Interviewer: How does a nanobody grip a site that mixes greasy side chains, exposed backbone and charges of both signs? The target is a DUF2488 family protein from an unclassified Synechococcus.

Target sequence: MDTYYFVAASERFLTEEEPLEEVLRERARDYSEKGKTIDFWLVRQPRFLDCDELTDQTKAVPRPAAAVISTDSTFIDFMKLRLEYVLKGSFNAPSAAVPDPLASNQTT

Starting nanobody: EVQLVESGGGVVQPGGSLRLSCAASGSTIRGKVLAWYRQAPGKQRELVALINTDGAAYSADSVKGRFTISRVNAKDTVYLQMNSLRPEDTALYYCYMQAKRLIFVDVYWGQGTLVTVSS

In silico complex, binder last:
């Protein structure tokens, strides 16, 4: 079981209105150059947002939502400062409530 | 392209058993997360069971002890063994596969196979 940190907002904000994909791809390239294993992900309609333990926190996030999820808390703190209008939080996984931290509710 | 095709659904009596299969094509299942979801009429689609890349399995409380998810990577197939079936297990059962693509997560759904538990 590990701790995962996240920033969450509407899917449109995170995937269309911000140049976030290029930022994340640049970070992934830096990881590759340094031989580091990817520990951050952009997930559309992440299932963890709807688990009972988080619903009070996440209900204000417009649906459909998206999240940047990572085990690196410093990176997520940086993302919160950069993005300004996102919800920051954390959860533990795998667990009965969240068996897969990266699970998505996308139907398409 | 990637396709998931479920089979094994049918009509059974309460207390009976069924084994669902989901065959993947256009992709292997090795290194990917697999799951079964179900949707009963008038209800939301719900997770039934999930199996991680390392074989660790999780089941919803409503089916724990009765349903077992398994995977055979060499056949690109995931299974759901359903025992002690109850009328409330009646639903359309969907196969789900999740794949990482660098920083992205791609998801795939099958078309569903119908399970009816009744006399």
């Amino acid at each position: 079981m590990d701790t995962y940190y996240f920033v969450a907002a509407s899917e449109r904000f995170l995937t269309e209105e911000e140049p976030l994909e290029e930022v994340l791809r640049e970070r992934a390239r830096d990881y590759s150059e340094k031989g580091k294993t990817i520990d951050f992900w952009l997930v559309r309609q992440p299932r963890f947002l709807d688990c009972d333990e988080l619903t009070d926190q996440t209900k204000a996030v417009p649906r459909p939502a998206a999240a940047v999820i990572s085990t690196d808390s410093t990176f997520i703190d940086f993302m919160k400062l950069r993005l300004e209008y996102v919800l920051k939080g954390s959860f533990n996984a795998p667990s009965a409530a969240v068996p897969d931290p990266l699970a998505s509710n996308q139907t398409t | 392209e990637v396709q998931l095709v479920e089979s094994g659904g049918g009509v059974v009596q309460p207390g009976g058993s069924l084994r669902l299969s989901c065959a993947a094509s256009g992709s292997t299942i090795r290194g990917k997360v697999l799951a079964w979801y179900r949707q009963a009429p008038g209800k939301q689609r719900e997770l039934v069971a999930l199996i991680n890349t390392d074989g660790a399995a999780y089941s919803a409380d409503s089916v724990k002890g009765r349903f077992t998810i398994s995977r055979v990577n060499a056949k690109d197939t995931v299974y759901l063994q359903m025992n002690s079936l109850r009328p409330e297990d009646t639903a359309l059962y969907y196969c789900y596969m999740q794949a990482k693509r660098l920083i992205f997560v791609d998801v795939y759904w099958g078309q569903g196979t119908l399970v009816t538990v009744s006399s």

Designer: It has to cover the nonpolar patches while giving buried polar groups suitable partners. Every structure and effect on binding discussed here is a prediction, with nothing measured. Numbering runs sequentially along each chain, without an antibody scheme.

Interviewer: What does Lys100Ser do in the binder's CDR3?

Designer: Lys100 lies against the target's Trp41 and Leu102. The swap is computed to be unfavorable. Serine only grazes them, probably because it lacks lysine's long hydrocarbon stem.

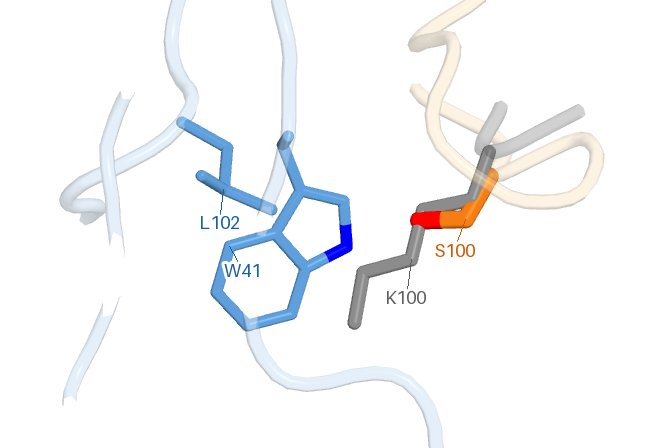
Lys100Ser beside the target's Trp41 and Leu102, with the old side chain gray, the new one orange and target residues blue. Only one of the repeated predictions is pictured each time, with dashes for its possible hydrogen bonds; the description keeps to bonds found in a majority of the models.

Interviewer: What about Val33Arg/Gln98Lys/Leu102Trp/Ile103Tyr?

Designer: Val33, in CDR1, brushes the target's Asp100. In CDR3, Gln98 hydrogen-bonds to Asp100 and the Ala103 backbone and touches target Leu102. The binder's Leu102 meets Ala28 and Ile38, while Ile103 meets Leu24, Ile38 and Phe40 and pairs backbones with Leu42. This variant is predicted to bind far worse, with no reliable placement. Two large rings may crowd the patch, but no swap is isolated.

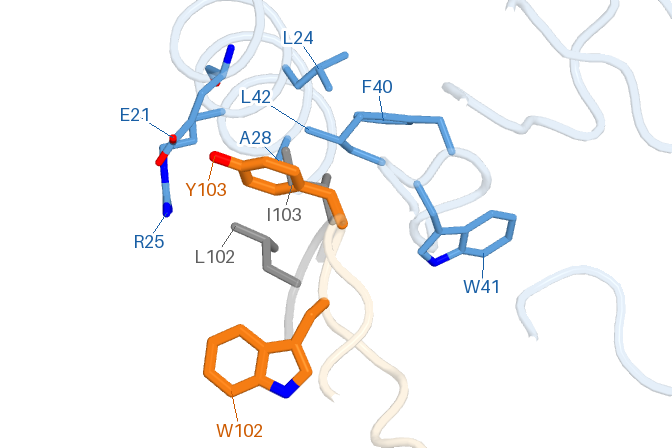
Ile103Tyr and Leu102Trp, overlaid on the earlier pose, near target Leu24, Ala28 and Phe40.

Interviewer: And Phe104Lys?

Designer: The binder's Phe104 rests on the target's helix at Glu21 and Arg25. With lysine it is far less likely to bind, by the model, and its position becomes uncertain. I suspect the lost nonpolar surface and a positive charge near Arg25 outweigh any attraction to Glu21.

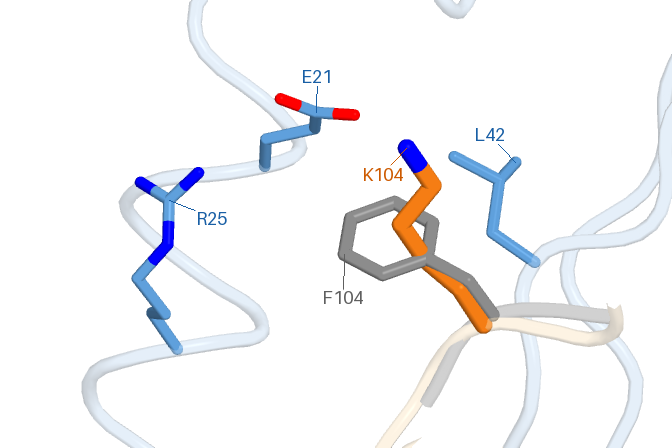
Phe104Lys with target Glu21, Arg25 and Leu42.

Interviewer: How does Ala56Glu fare in CDR2?

Designer: Ala56 has no consistent contact with the target. The variant is predicted to bind far better and becomes the best design so far. Glu56 has no consistent partner either. Binder Val33 settles against target Asp100, while Gln98 loses its contacts with target Leu102 and Ala103. These shifts don't explain the gain.

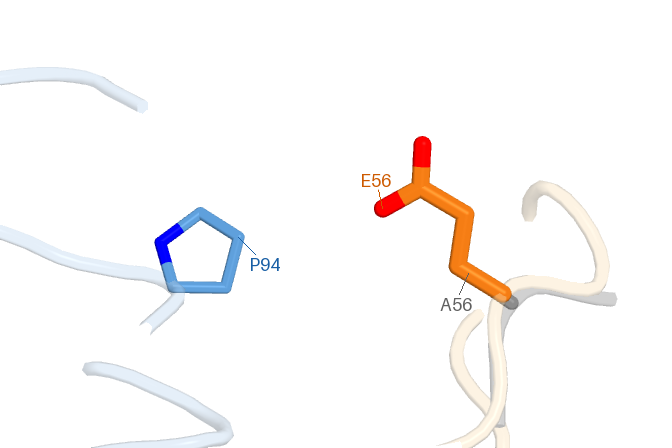
Ala56Glu with target Pro94.

Interviewer: With Glu56 kept, what comes of Leu50Ile/Lys100Tyr/Leu102Phe/Val107Ser?

Designer: Leu50, in CDR2, covers the target's Pro99 and Asp100, and Val107 skims Ser104 and Gln106. Binder Lys100 and Leu102 sit as before. The combination is computed to be strongly unfavorable, leaving no dependable pose. The new rings may fit poorly, though any of the swaps could contribute.

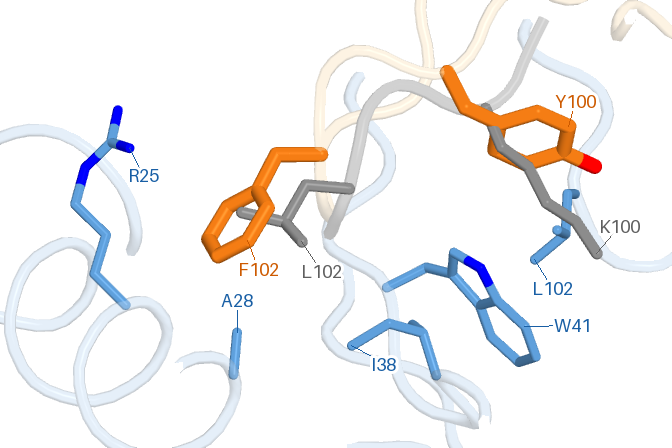
Leu102Phe and Lys100Tyr near target Ala28, Ile38, Trp41 and Leu102.

Interviewer: What happens with Tyr96Leu?

Designer: Tyr96, at the base of CDR3, hydrogen-bonds to the backbone of target Ser104. By the model, the variant is much less likely to bind. Leucine hardly reaches Ser104 and has no hydroxyl, a plausible cause. Binder Gln98 picks up backbone bonds nearby, but Tyr58 loses target Pro94 and other contacts shift.

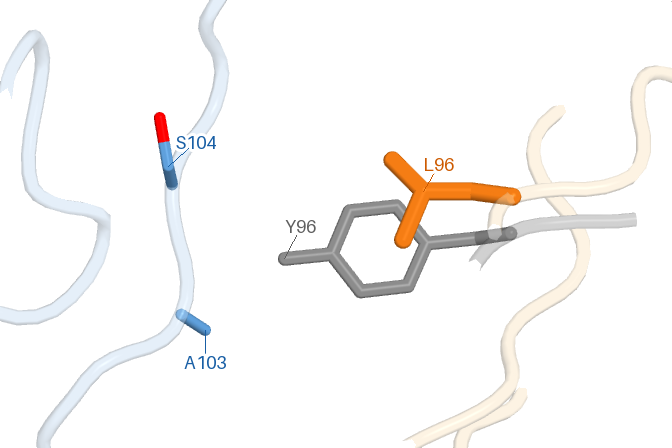
Tyr96Leu beside target Ala103 and Ser104.

Interviewer: Take Leu50Ala/Ile103Val/Val105Tyr/Val107Ala.

Designer: Binder Val105 nestles against the target's Trp41, Val43 and Leu102, while Leu50, Ile103 and Val107 hold the contacts already described. This set is predicted to bind much worse, and no convincing complex emerges. Trimming three side chains while enlarging another may spoil the fit, but their effects can't be separated.

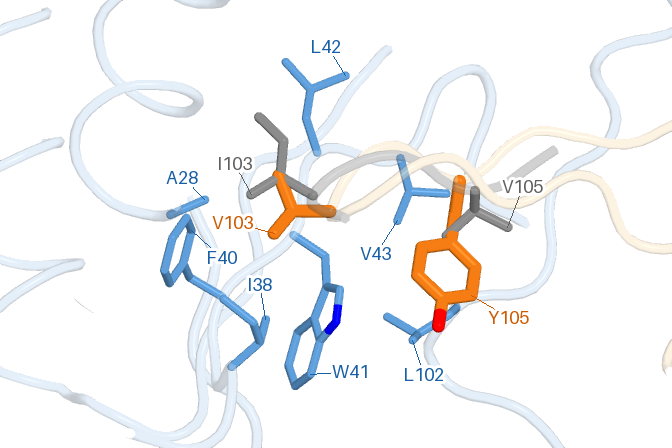
Ile103Val and Val105Tyr near target Phe40, Trp41, Val43 and Leu102.

Interviewer: And Tyr96Ile?

Designer: This also replaces the tyrosine bonded to target Ser104, and it is computed to be highly unfavorable. Isoleucine makes no lasting contact, and binder Val105 loses target Val43 and Leu102. Together with leucine, it suggests that nonpolar bulk cannot replace tyrosine's reach and hydrogen bond.

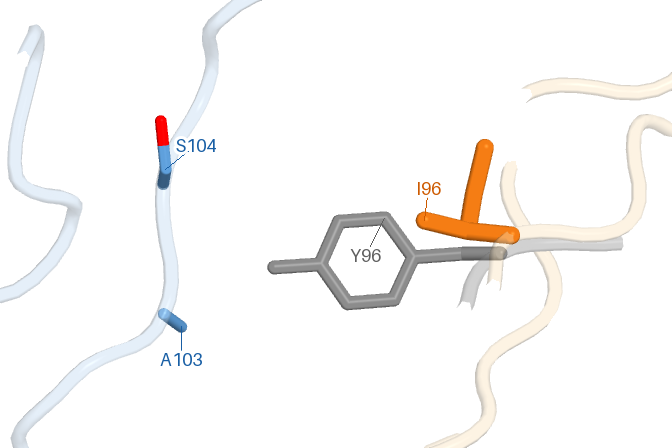
Tyr96Ile beside target Ala103 and Ser104.

Interviewer: Where does Gln98Asp/Leu102Val/Ile103Ser/Phe104Met lead?

Designer: Gln98 bonds to target Asp100, and the other three form the CDR3 stretch lying against the target's helix and the patch around Ile38. The variant is far less likely to bind, by the model, and has no trustworthy pose. An acid facing Asp100 and reduced nonpolar coverage are both possible causes.

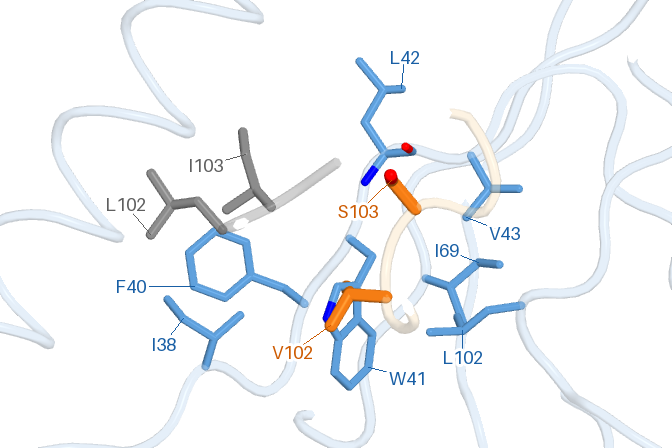
Ile103Ser and Leu102Val, overlaid on the earlier pose, near target Ile38, Phe40 and Leu42.

Interviewer: What of Arg30Ser/Tyr58Phe/Lys100Leu/Phe104Leu?

Designer: Arg30, in CDR1, has no regular partner. Tyr58, in CDR2, lies on the target's Pro94 and Pro99, Lys100 on Trp41 and Leu102, and Phe104 on Glu21 and Arg25. The variant is predicted to bind better, making it the best design so far. Ser30 stays unengaged, Phe58 keeps both prolines, and Leu104 touches target Glu21 and Leu42. Leu100 makes only glancing contact, so close packing there seems dispensable in this combination. Shedding positive charge may help, but no swap earns individual credit.

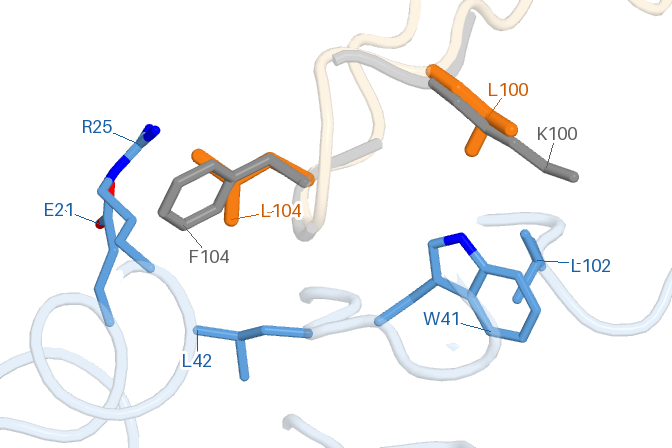
Phe104Leu and Lys100Leu with target Glu21, Arg25, Trp41, Leu42 and Leu102.

Interviewer: From that design, how does Arg101Leu do?

Designer: The binder's Arg101 sits near the target's Arg25, positive beside positive. The swap is computed to be unfavorable. Leu101 finds no stable contact, although binder Leu100 moves against target Leu102. Removing a repulsion might be expected to help, and the contacts leave the loss unexplained.

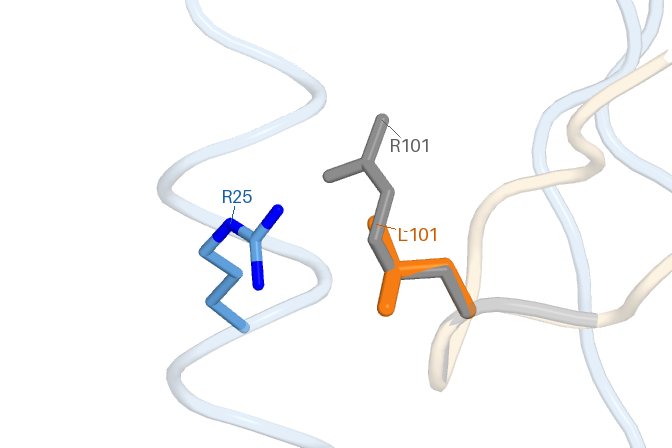
Arg101Leu with target Arg25.

Interviewer: And Gln98Arg?

Designer: Gln98 offers target Asp100 a neutral hydrogen bond. Arginine makes the design more likely to bind, by the model, and this is now the best design so far. Arg98 forms a salt bridge with Asp100 and leans on target Leu102, so it probably supplies both a matching charge and a packing surface. Binder Phe58 also gains target Ser95.

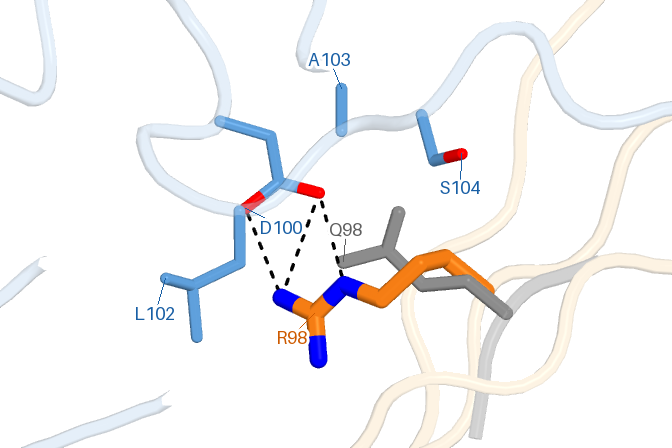
Gln98Arg with target Asp100, Leu102, Ala103 and Ser104.

Interviewer: What does Arg98Leu do to that design?

Designer: It replaces the residue bridging to target Asp100 and touching Leu102. The variant is predicted to bind far worse. Leucine contacts target Ala103 instead, presumably leaving the acid without its partner.

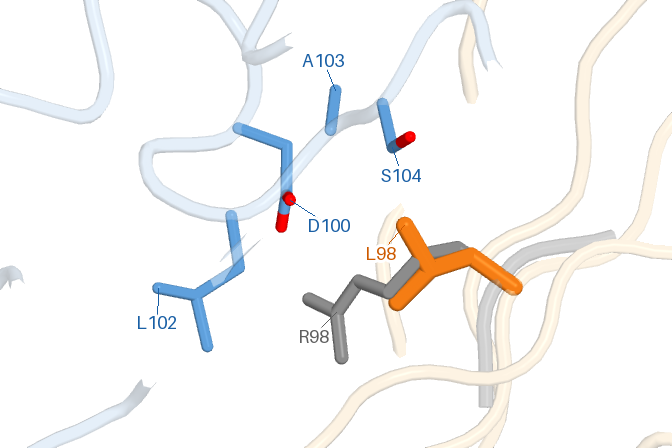
Arg98Leu with target Asp100, Leu102, Ala103 and Ser104.

Interviewer: And Arg98Ile?

Designer: Starting from the same salt-bridged arginine, this swap is computed to be strongly unfavorable. Isoleucine does touch target Leu102 and Ala103, which suggests that packing cannot make up for losing the polar link to Asp100.

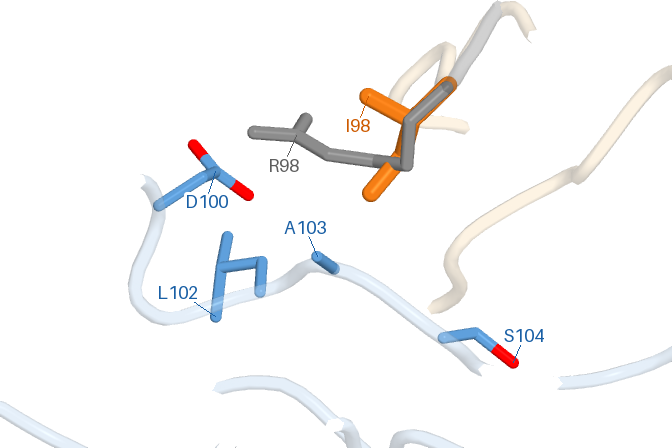
Arg98Ile with target Asp100, Leu102, Ala103 and Ser104.

Interviewer: How about Thr53Pro/Phe58Tyr/Arg98Glu/Ile103Val?

Designer: Thr53, in CDR2, has no persistent contact. Phe58 covers the target's Pro94, Ser95 and Pro99, Arg98 pairs with Asp100, and Ile103 fills the patch around Phe40. By the model, this variant is much less likely to bind. Pro53 stays unengaged, Val103 preserves the contacts, and Tyr58 retains only Pro94. Glu98 puts a negative charge beside target Asp100, my leading suspect, although the swaps come together.

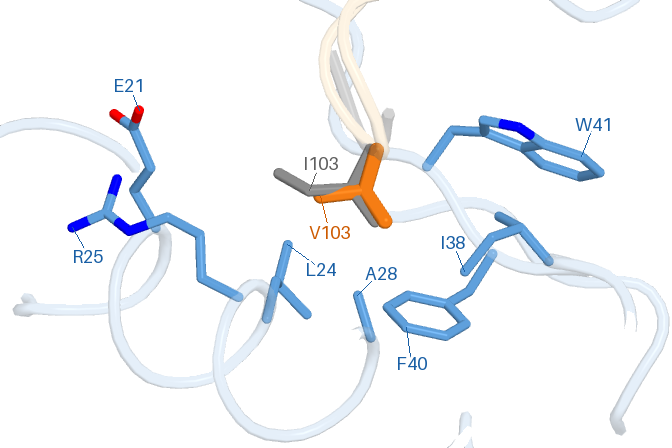
Ile103Val among target Leu24, Ile38 and Phe40.

Interviewer: What does Ile103Val do alone?

Designer: Ile103 touches the target's Leu24, Ile38 and Phe40 and bonds to the Leu42 backbone. Predicted binding is about the same, so isoleucine stays. Valine keeps all those contacts, apparently because a slightly smaller branched side chain still fits. That points to the other swaps in the previous variant.

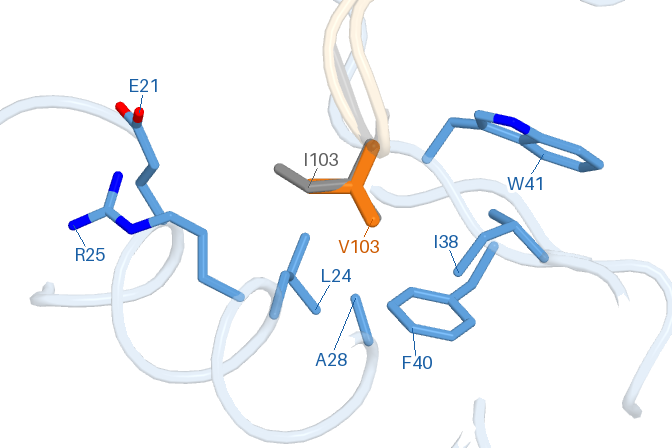
Ile103Val alone, with target Leu24, Ile38 and Phe40.

Interviewer: And Leu100Asp/Leu102Pro/Ile103Val/Asp106Arg?

Designer: Binder Leu100 lightly touches the target's Trp41 and Leu102, and Asp106 brushes Gln106. Binder Leu102 covers Ala28 and Ile38, next to Ile103 in its patch. The variant is predicted to bind far worse. The new Asp100 makes no steady contact, Pro102 only skims target Trp41, Val103 loses Leu24, and Arg106 grazes Thr108. Proline may distort the loop, and an acid may suit its nonpolar neighbors poorly, but neither is isolated.

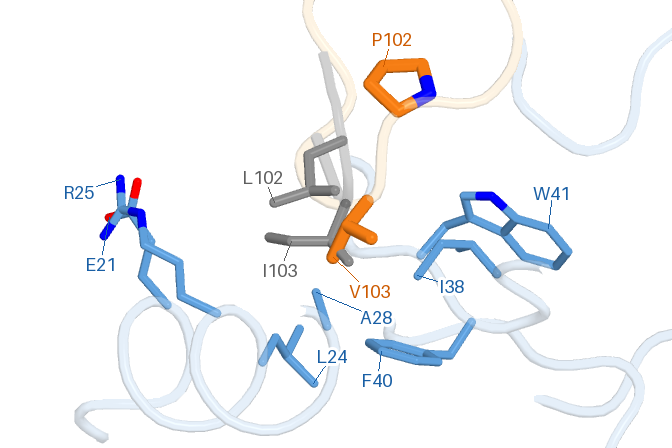
Ile103Val and Leu102Pro near target Leu24, Ala28, Ile38 and Trp41.

Interviewer: Which design comes out best overall?

Designer: The one carrying Arg30Ser/Ala56Glu/Tyr58Phe/Gln98Arg/Lys100Leu/Phe104Leu. It is predicted to bind far better than the start, with a confidently modelled interface.

Final nanobody: EVQLVESGGGVVQPGGSLRLSCAASGSTISGKVLAWYRQAPGKQRELVALINTDGEAFSADSVKGRFTISRVNAKDTVYLQMNSLRPEDTALYYCYMRALRLILVDVYWGQGTLVTVSS

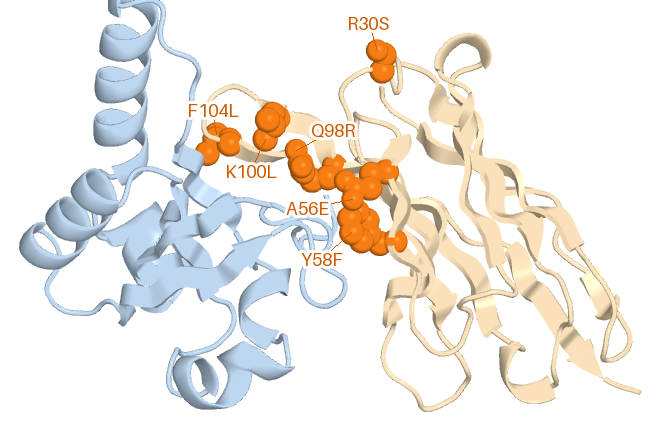
The final complex, with the target pale blue, the binder pale orange and side chains that differ from the start as orange spheres.

Interviewer: So what does this target want from a binder?

Designer: The predictions favor two polar anchors in CDR3: arginine at 98 for the target's Asp100, and tyrosine at 96 for its Ser104 backbone. They favor moderately sized nonpolar side chains from binder 102 to 105, against the target's Leu24, Ala28, Ile38, Phe40, Leu42 and Val43. Isoleucine or valine serves at 103, whose backbone pairs with Leu42. Binder Leu50 and Phe58 cover the target's proline-bearing loop, while framework Tyr37 and Trp109 bond to target Arg47 and Gln106. Glu56 and Arg101 are also favored, for reasons the contacts don't reveal.

The predictions argue against aliphatic residues at binder 96 or 98, serine at 100 and lysine at 104. More tentatively, since these appear only in combinations, they disfavor acids at 98, large rings at 102, 103 or 105, and proline at 102.